Interviewer: The target is a winged helix DNA-binding protein from Roseibium sp.

Target sequence: MKSGDRSDLAAAILIDKLLNDAYVDRAPGHISRLQWSILRCLSRATPEEKTPTWIARFVGLTLAPVTRALESLSRRGLITRKKSLADGRQTTVSLTESGKQILDRDPLGSLAALISKLPDDKKSQFKQILQLISIQGMLDG

Starting nanobody, with each chain numbered sequentially: QVQLVESGGGLVQAEGSLRLSCLVSGDVVNLINIGWYRQAPGKQREFVARIITTRRILYADSVRGRFTISKDNSKKTLYLQMGSLQPEDTAVYYCRLDVFDDYWGQGTQVTVSS

Computed backbone of the complex, before any changes:
């Protein structure tokens, strides 16, 4: 590892710690990291992007774990599943009002709040740095 | 302050090809979570293709194998290469960027004649 790489690795470790801290916040009601990803996906999805197949492709998983996560979310009243009228075999997934409300407790919200408190020039720089890193790295390859 | 301008639409015969471009203006350095949607007259807008990350690209089943999405970050341009075009592909095609904020272009008309 080159001499500058020690502090770069430390920065990456700090990012990992920040993410882990966000998700280990032990609020009641066990929503898994995958289930949070599904809820976030649905909050911004267009109508066509609300199928289990599209969700699985978007989060980068096979259909089976996504289907199990959707079943759990449905049992908790956070989503609904309905058959499509245009395709009687395709299921459409939507957030319920409870599902929309629970996103106010999204564990990444605490990290977003820290980002929001940065001075505007630093906040803009941080977003730009994230874009630059995304060009060079494959975080979810 | 981000604007998306589509171009490259037009009239083409069935089985023909067309290449759409989407020029992104503003302070964007990496074209991710960017894609193409389309809307035919009287129908709902539908997903066509999307670059989620550099390595994760999604296509609608109806266009898989016929369309190819690509990008050039240095030119701030997203592309859609459309091959084996059919009349059912006739639509206004929109570019969408949704990294920090949700931006849509004005659209470009593609008409496929039989």
């Amino acid at each position: 590892m080159k001499s500058g790489d020690r502090s770069d690795l430390a920065a990456a470790i700090l990012i990992d710690k920040l993410l882990n801290d966000a998700y280990v916040d032990r609020a009641p009601g066990h929503i898994s990291r995958l289930q949070w990803s599904i809820l976030r996906c649905l909050s911004r999805a267009t109508p066509e992007e609300k199928t289990p197949t599209w969700i699985a492709r978007f989060v980068g998983l096979t259909l089976a774990p996504v289907t199990r996560a959707l079943e759990s979310l449905s049992r908790r009243g956070l989503i609904t599943r309905k058959k499509s009228l245009a395709d009687g075999r395709q299921t459409t997934v939507s957030l319920t009002e409870s599902g929309k409300q629970i996103l106010d407790r999204d564990p990444l919200g605490s990290l977003a709040a820290l980002i929001s408190k940065l001075p505007d020039d630093k906040k803009s720089q941080f977003k730009q740095i994230l874009q630059l890193i995304s060009i060079q790295g494959m975080l979810d390859g | 302050q981000v604007q998306l301008v589509e171009s490259g639409g037009g009239l083409v015969q069935a089985e023909g090809s067309l290449r759409l471009s989407c020029l992104v203006s503003g302070d964007v350095v990496n074209l991710i979570n960017i894609g193409w949607y389309r809307q035919a007259p009287g129908k709902q807008r539908e997903f066509v293709a999307r670059i989620i990350t550099t390595r994760r690209i999604l296509y609608a089943d109806s266009v898989r194998g016929r369309f190819t999405i690509s990008k050039d970050n240095s030119k701030k341009t997203l592309y859609l290469q459309m091959g084996s075009l059919q009349p059912e592909d006739t639509a206004v095609y929109y570019c969408r960027l949704d990294v920090f904020d949700d931006y849509w272009g004005q659209g470009t008309q593609v008409t496929v004649s039989s």

Designer: All structures and binding outcomes here are predictions, not measurements.

Interviewer: What does p.Arg96Ala/p.Phe100Met do in the binder's CDR3?

Designer: Predicted binding is essentially unchanged, so the start remains the running best. Alanine loses Arg96's salt bridge to target Glu49 and hydrogen bond to the target Arg44 backbone. Phe100 lies against target Lys127 and Gln131, whereas methionine only grazes Gln131. The binder shifts, and new contacts with target Gln128 and Ile135 may compensate.

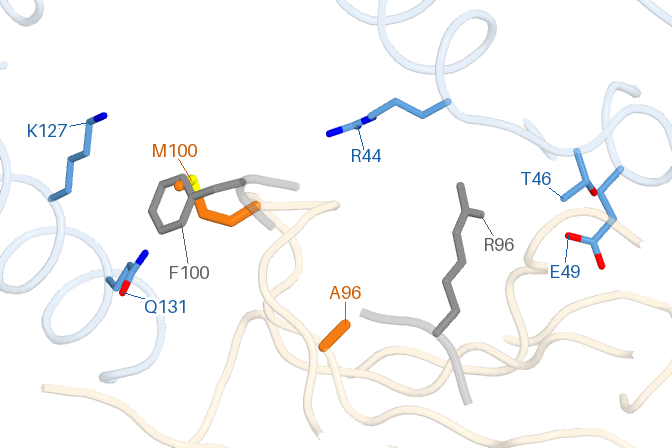
Changes p.Arg96Ala/p.Phe100Met near target Arg44, Glu49 and Gln131, with old side chains gray, new ones orange and target residues blue. Dashes in these pictures mark polar contacts in a single prediction; the description keeps to bonds found in a majority of the models.

Interviewer: How about p.Thr53Tyr/p.Arg56Phe/p.Arg96Met?

Designer: Predicted binding is greatly reduced. In the starting CDR2, Thr53 meets target Asp140, and Arg56 hydrogen-bonds to the target Phe58 backbone. The variant cannot be placed reliably, but replacing two arginines with nonpolar side chains plausibly removes too many polar links.

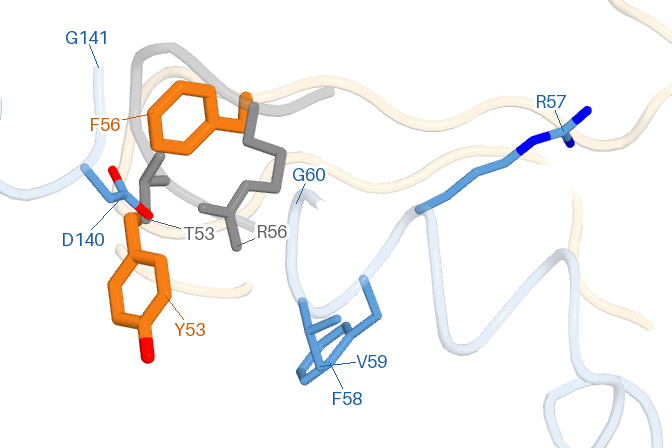
Changes p.Thr53Tyr/p.Arg56Phe laid onto the earlier pose, near target Phe58, Gly60 and Asp140.

Interviewer: And p.Val29Leu/p.Asp98Arg/p.Val99Trp?

Designer: That variant is predicted to bind worse, and its position is uncertain. Binder Val29 originally rests on target Gln131 and Leu132, while binder Asp98 forms a salt bridge with target Arg44, which binder Val99 brushes. Reversing the charge could turn attraction into repulsion, though either bulkier replacement for valine may contribute.

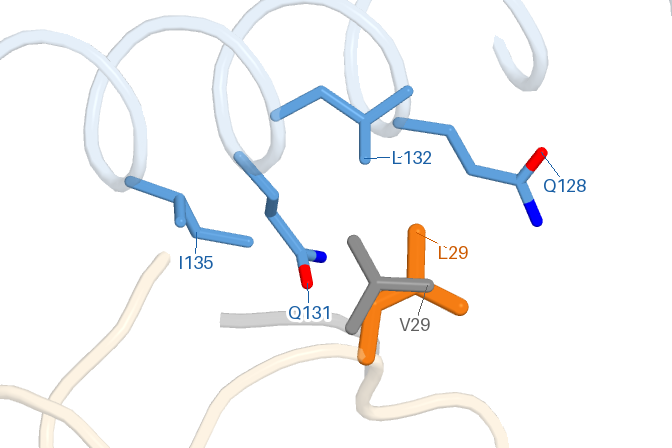
Change p.Val29Leu beside target Gln128, Gln131, Leu132 and Ile135.

Interviewer: What comes of p.Val28Asp/p.Asn30Phe/p.Phe100Tyr?

Designer: Predicted binding is improved, making this the running best. In CDR1, Val28 only skims target Gln131, whereas Asp28 meets the oppositely charged target Lys127. Binder Phe30 gives up asparagine's contacts with target Ser134 and Ile135 and lies on Lys127 and Gln131, whose methylene groups can support a ring. Binder residue 100 leaves that same patch and, as tyrosine, hydrogen-bonds through its backbone to target Arg44. The credit cannot be divided among the changes.

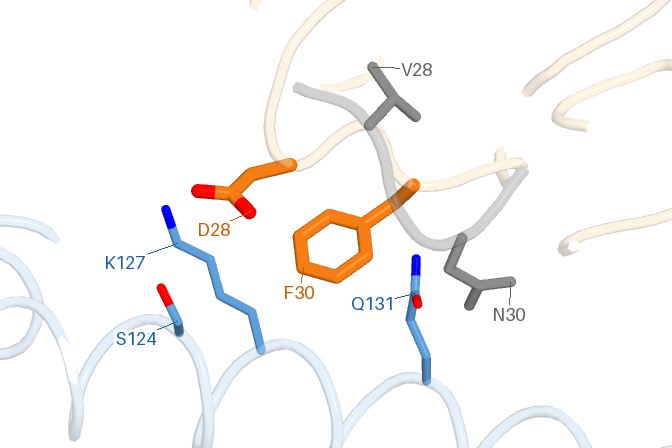
Changes p.Val28Asp/p.Asn30Phe near target Lys127 and Gln131, with the old binder laid onto the new pose.

Interviewer: On that background, what does p.Thr54Arg/p.Asp102Asn do?

Designer: It gives a predicted gain, and both changes join the running best. Binder Thr54 touches target Gly137; the longer arginine hydrogen-bonds to the target Gln136 backbone and leans on Met138. Binder Asn102 turns aspartate's simple contact with target Arg44 into a hydrogen bond to its backbone, while binder Tyr100 loses its bond there. Both new side chains are hydrogen-bond donors, which may suit exposed backbone carbonyls.

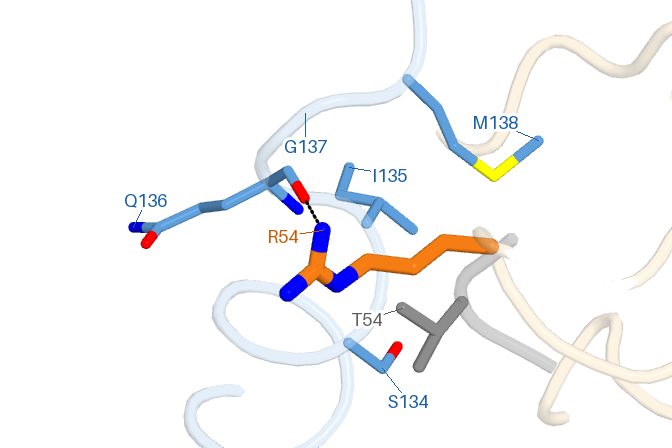
Change p.Thr54Arg beside target Gln136, Gly137 and Met138.

Interviewer: How does p.Ile52Ser/p.Arg96Trp/p.Tyr100Ile fare?

Designer: It is computed to be very unfavorable, with no dependable structure. Serine probably covers target Phe58 less well than binder Ile52, and tryptophan cannot reproduce Arg96's salt bridge to target Glu49. Binder Tyr100 has only a faint contact with target Arg44 to lose.

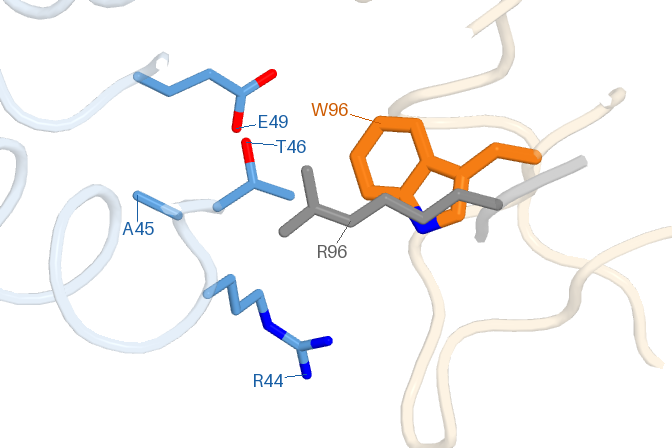
Change p.Arg96Trp beside target Arg44, Ala45, Thr46 and Glu49.

Interviewer: What about p.Val29Thr/p.Asn33Arg/p.Leu58Pro?

Designer: By the model, it is far less likely to bind. In the running best, Val29 grazes target Gln131, Asn33 meets target Phe58, and Leu58 covers target Trp54 and Arg57. No clear arrangement emerges for the variant; proline might distort the binder strand, and arginine might crowd target Phe58.

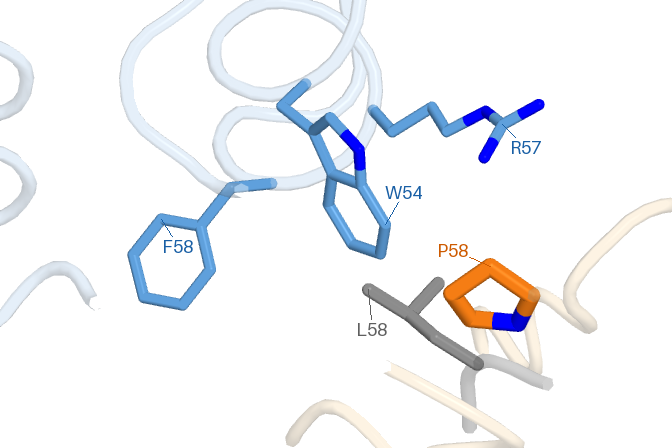
Change p.Leu58Pro beside target Trp54, Arg57 and Phe58.

Interviewer: And p.Arg50His/p.Leu58His/p.Arg96Ser?

Designer: The predicted loss is large, and the geometry is unresolved. Binder Arg50 and Arg96 both form salt bridges with target Glu49, which serine and a mostly neutral histidine are unlikely to replace. Binder His58 also puts a more polar group where leucine meets target Trp54.

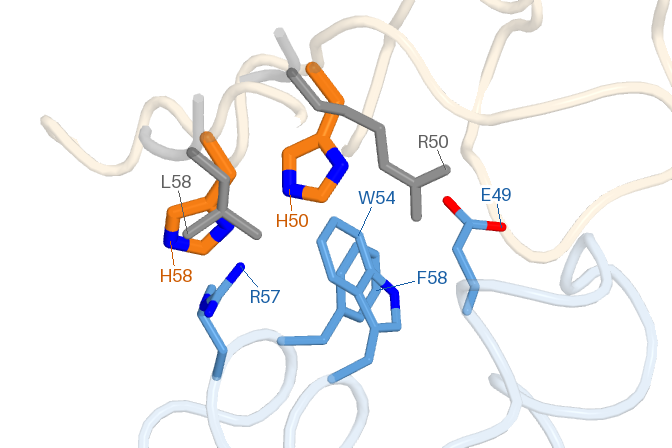
Changes p.Arg50His/p.Leu58His near target Glu49, Trp54, Arg57 and Phe58.

Interviewer: What happens with p.Val29Ala/p.Ile52Pro/p.Arg56Thr?

Designer: Predicted binding falls sharply. Binder Val29 has little contact to lose, but Ile52 and Arg56 both sit against target Phe58, with Arg56 also reaching target Gly60. Proline and the short threonine may dismantle that patch, although there is no trustworthy placement to confirm it.

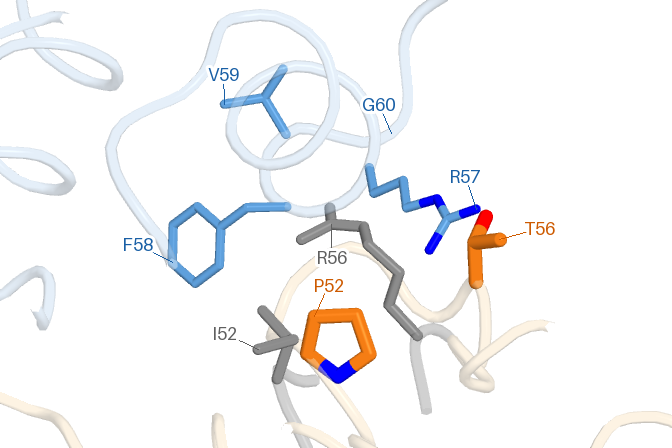
Changes p.Ile52Pro/p.Arg56Thr near target Arg57, Phe58 and Gly60.

Interviewer: What does p.Tyr100Phe/p.Asn102Asp do?

Designer: Restoring these two starting residues brings a large predicted loss. Binder residue 100 moves from the edge of target Arg44 back to target Lys127 and Gln131. Binder Asp102 loses asparagine's bond to the target Arg44 backbone, and backbone bonds from binder Tyr59 and Asp98 also disappear. The Tyr100 and Asn102 pair may help hold CDR3 in place.

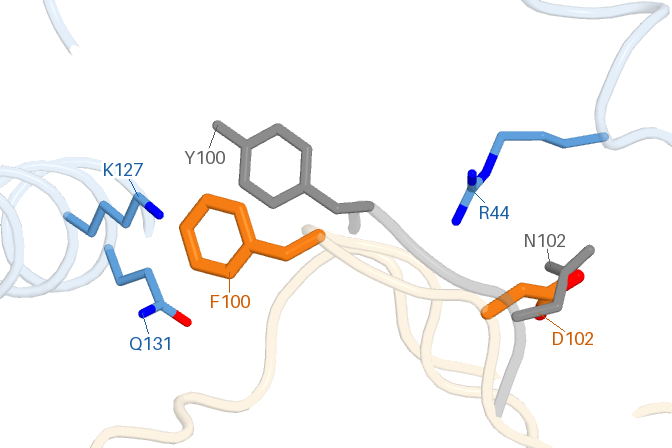
Changes p.Tyr100Phe/p.Asn102Asp near target Arg44, Lys127 and Gln131, with the old binder laid onto the new pose.

Interviewer: How about p.Arg56Tyr/p.Arg96Glu/p.Asp101Phe?

Designer: It is predicted to bind much worse, with no settled orientation. Binder Glu96 would face target Glu49 with a like charge, a plausible penalty. Tyrosine may also disturb Arg56's contacts with target Phe58 and Gly60, while binder Asp101 hardly reaches target Arg44 to begin with.

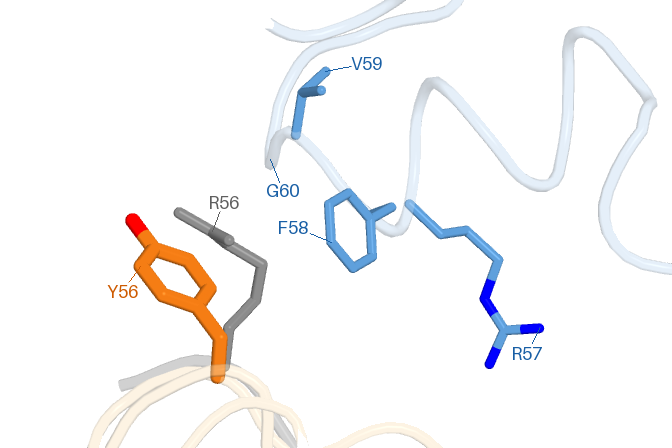
Change p.Arg56Tyr laid onto the earlier pose, near target Arg57, Phe58 and Gly60.

Interviewer: And p.Arg96Lys/p.Asp101Asn?

Designer: Predicted binding is reduced. Binder Lys96 keeps the hydrogen bond to the target Arg44 backbone but loses the salt bridge to target Glu49, suggesting that arginine's broad tip spans both more easily. Binder residue 101 stays marginal, while Val99 and Asn102 lose their bonds to target Arg44.

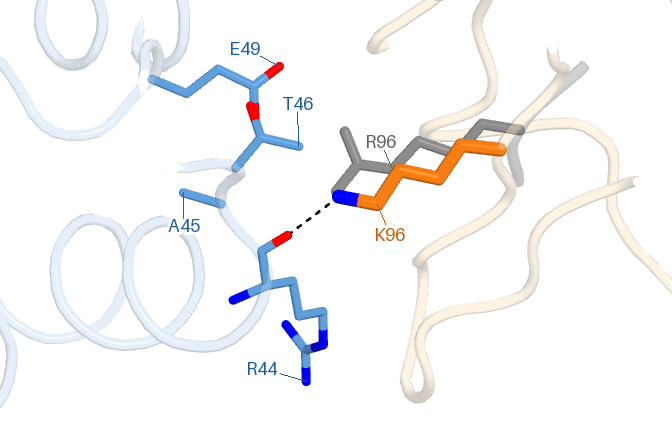
Change p.Arg96Lys beside target Arg44, Thr46 and Glu49.

Interviewer: What is the outcome of p.Ile52Phe/p.Arg54Ile?

Designer: The pair is computed to be unfavorable. Binder Phe52 still meets target Phe58, but Ile54 only brushes target Gly137, giving up arginine's hold on target Gln136 and Met138. Binder Arg50 also loses its salt bridge, and Asn33 its contact with target Phe58, so the larger ring may disturb its neighbors.

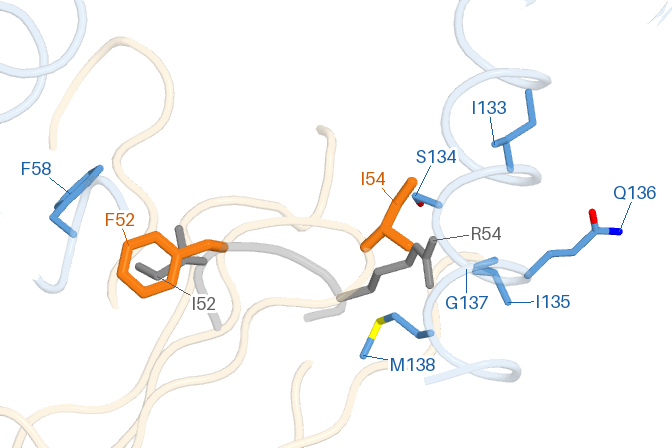
Changes p.Ile52Phe/p.Arg54Ile near target Phe58, Gln136, Gly137 and Met138.

Interviewer: How does p.Phe30Tyr/p.Arg96Thr compare?

Designer: It is much less likely to bind, by the model, and its contacts cannot be assigned. Threonine seems unable to link target Arg44 and Glu49 as binder Arg96 does. Tyrosine adds a hydroxyl to the ring facing target Lys127 and Gln131, and its effect cannot be separated.

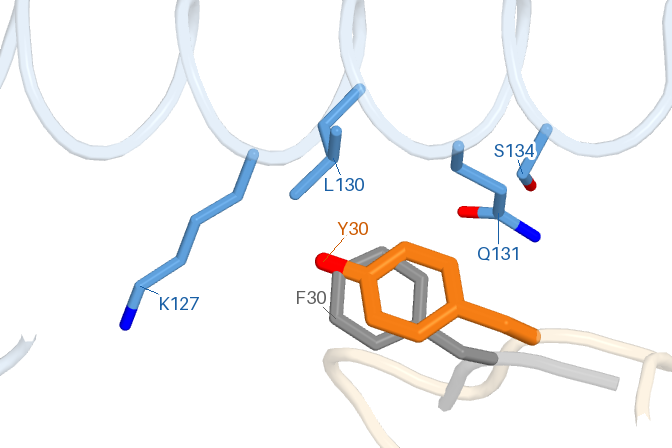
Change p.Phe30Tyr beside target Lys127, Leu130, Gln131 and Ser134.

Interviewer: What about p.Asp28Lys/p.Arg56Lys/p.Tyr59Phe?

Designer: Predicted binding is strongly reduced. Binder residue 28 trades a faint contact with target Lys127 for one with Gln128. Binder Lys56 exchanges arginine's packing for a hydrogen bond to the target Phe58 backbone, and binder Phe59 keeps its backbone bond to target Arg57. At target Arg44, binder Asp98 swaps a hydrogen bond for a salt bridge, and binder Asn102 loses its bond. These modest shifts do not readily explain so large a loss.

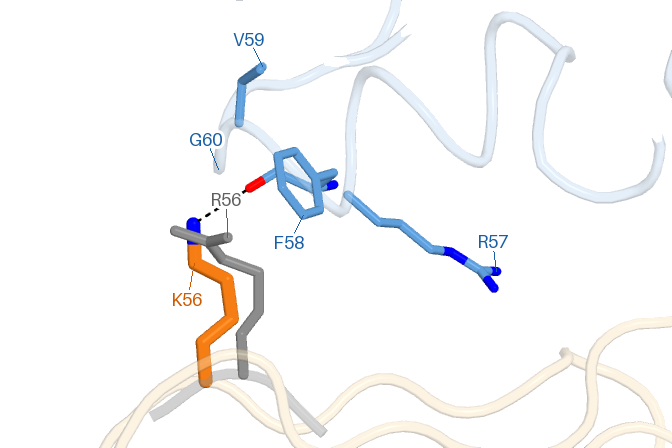
Change p.Arg56Lys beside target Arg57, Phe58, Val59 and Gly60.

Interviewer: And p.Phe30Glu/p.Arg56Leu?

Designer: That is a large predicted loss, without a convincing complex. Glutamate might complement target Lys127, but it removes the ring lying across that residue and Gln131. Leucine may also be too short to reach target Phe58 and Gly60 as binder Arg56 does.

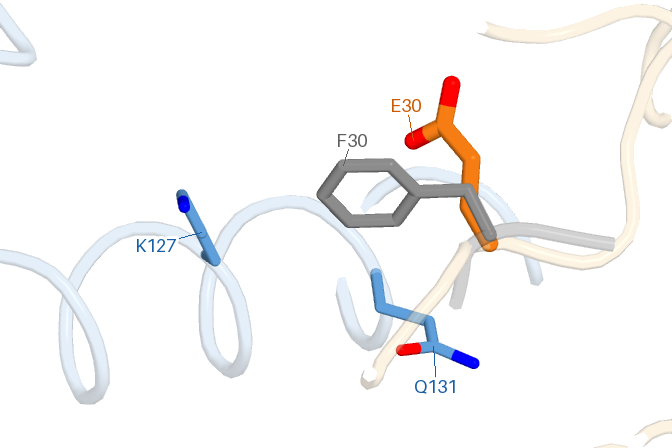
Change p.Phe30Glu laid onto the earlier pose, near target Lys127 and Gln131.

Interviewer: Which design is best overall?

Designer: The one carrying p.Val28Asp/p.Asn30Phe/p.Thr54Arg/p.Phe100Tyr/p.Asp102Asn. It is predicted to bind far better than the start, with moderate confidence in its interface.

Its sequence: QVQLVESGGGLVQAEGSLRLSCLVSGDDVFLINIGWYRQAPGKQREFVARIITRRRILYADSVRGRFTISKDNSKKTLYLQMGSLQPEDTAVYYCRLDVYDNYWGQGTQVTVSS

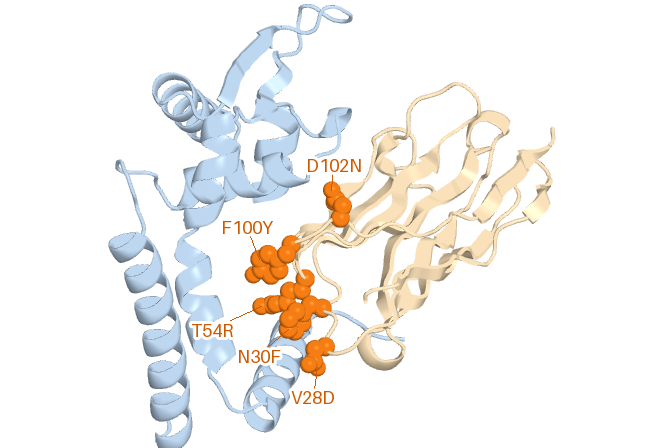
The whole final complex, with the target pale blue, the binder pale orange and side chains that differ from the start as orange spheres.

Interviewer: What does this target want from a binder?

Designer: The predictions favor binder Arg50 and Arg96 around target Glu49, supported by framework Tyr37. They also favor hydrogen bonds to target Arg44, from binder Arg96, Asn102 and the CDR3 backbone, with Tyr100 retained. Target Trp54 and Phe58 suit the hydrophobic binder residues Leu58 and Ile52, flanked by Asn33 and the long Arg56. Toward the target's C terminus, the preference is for binder Phe30's ring on target Lys127 and Gln131, and a long donor, binder Arg54, at the target Gln136 backbone.

They disfavor prolines in CDR2, charge reversals at binder 96 or 98, and replacing the interface arginines, even with lysine. Losing binder Arg96 is tolerated only in the alanine variant, where the binder shifts. Since every variant combines changes, each single-position preference remains an inference.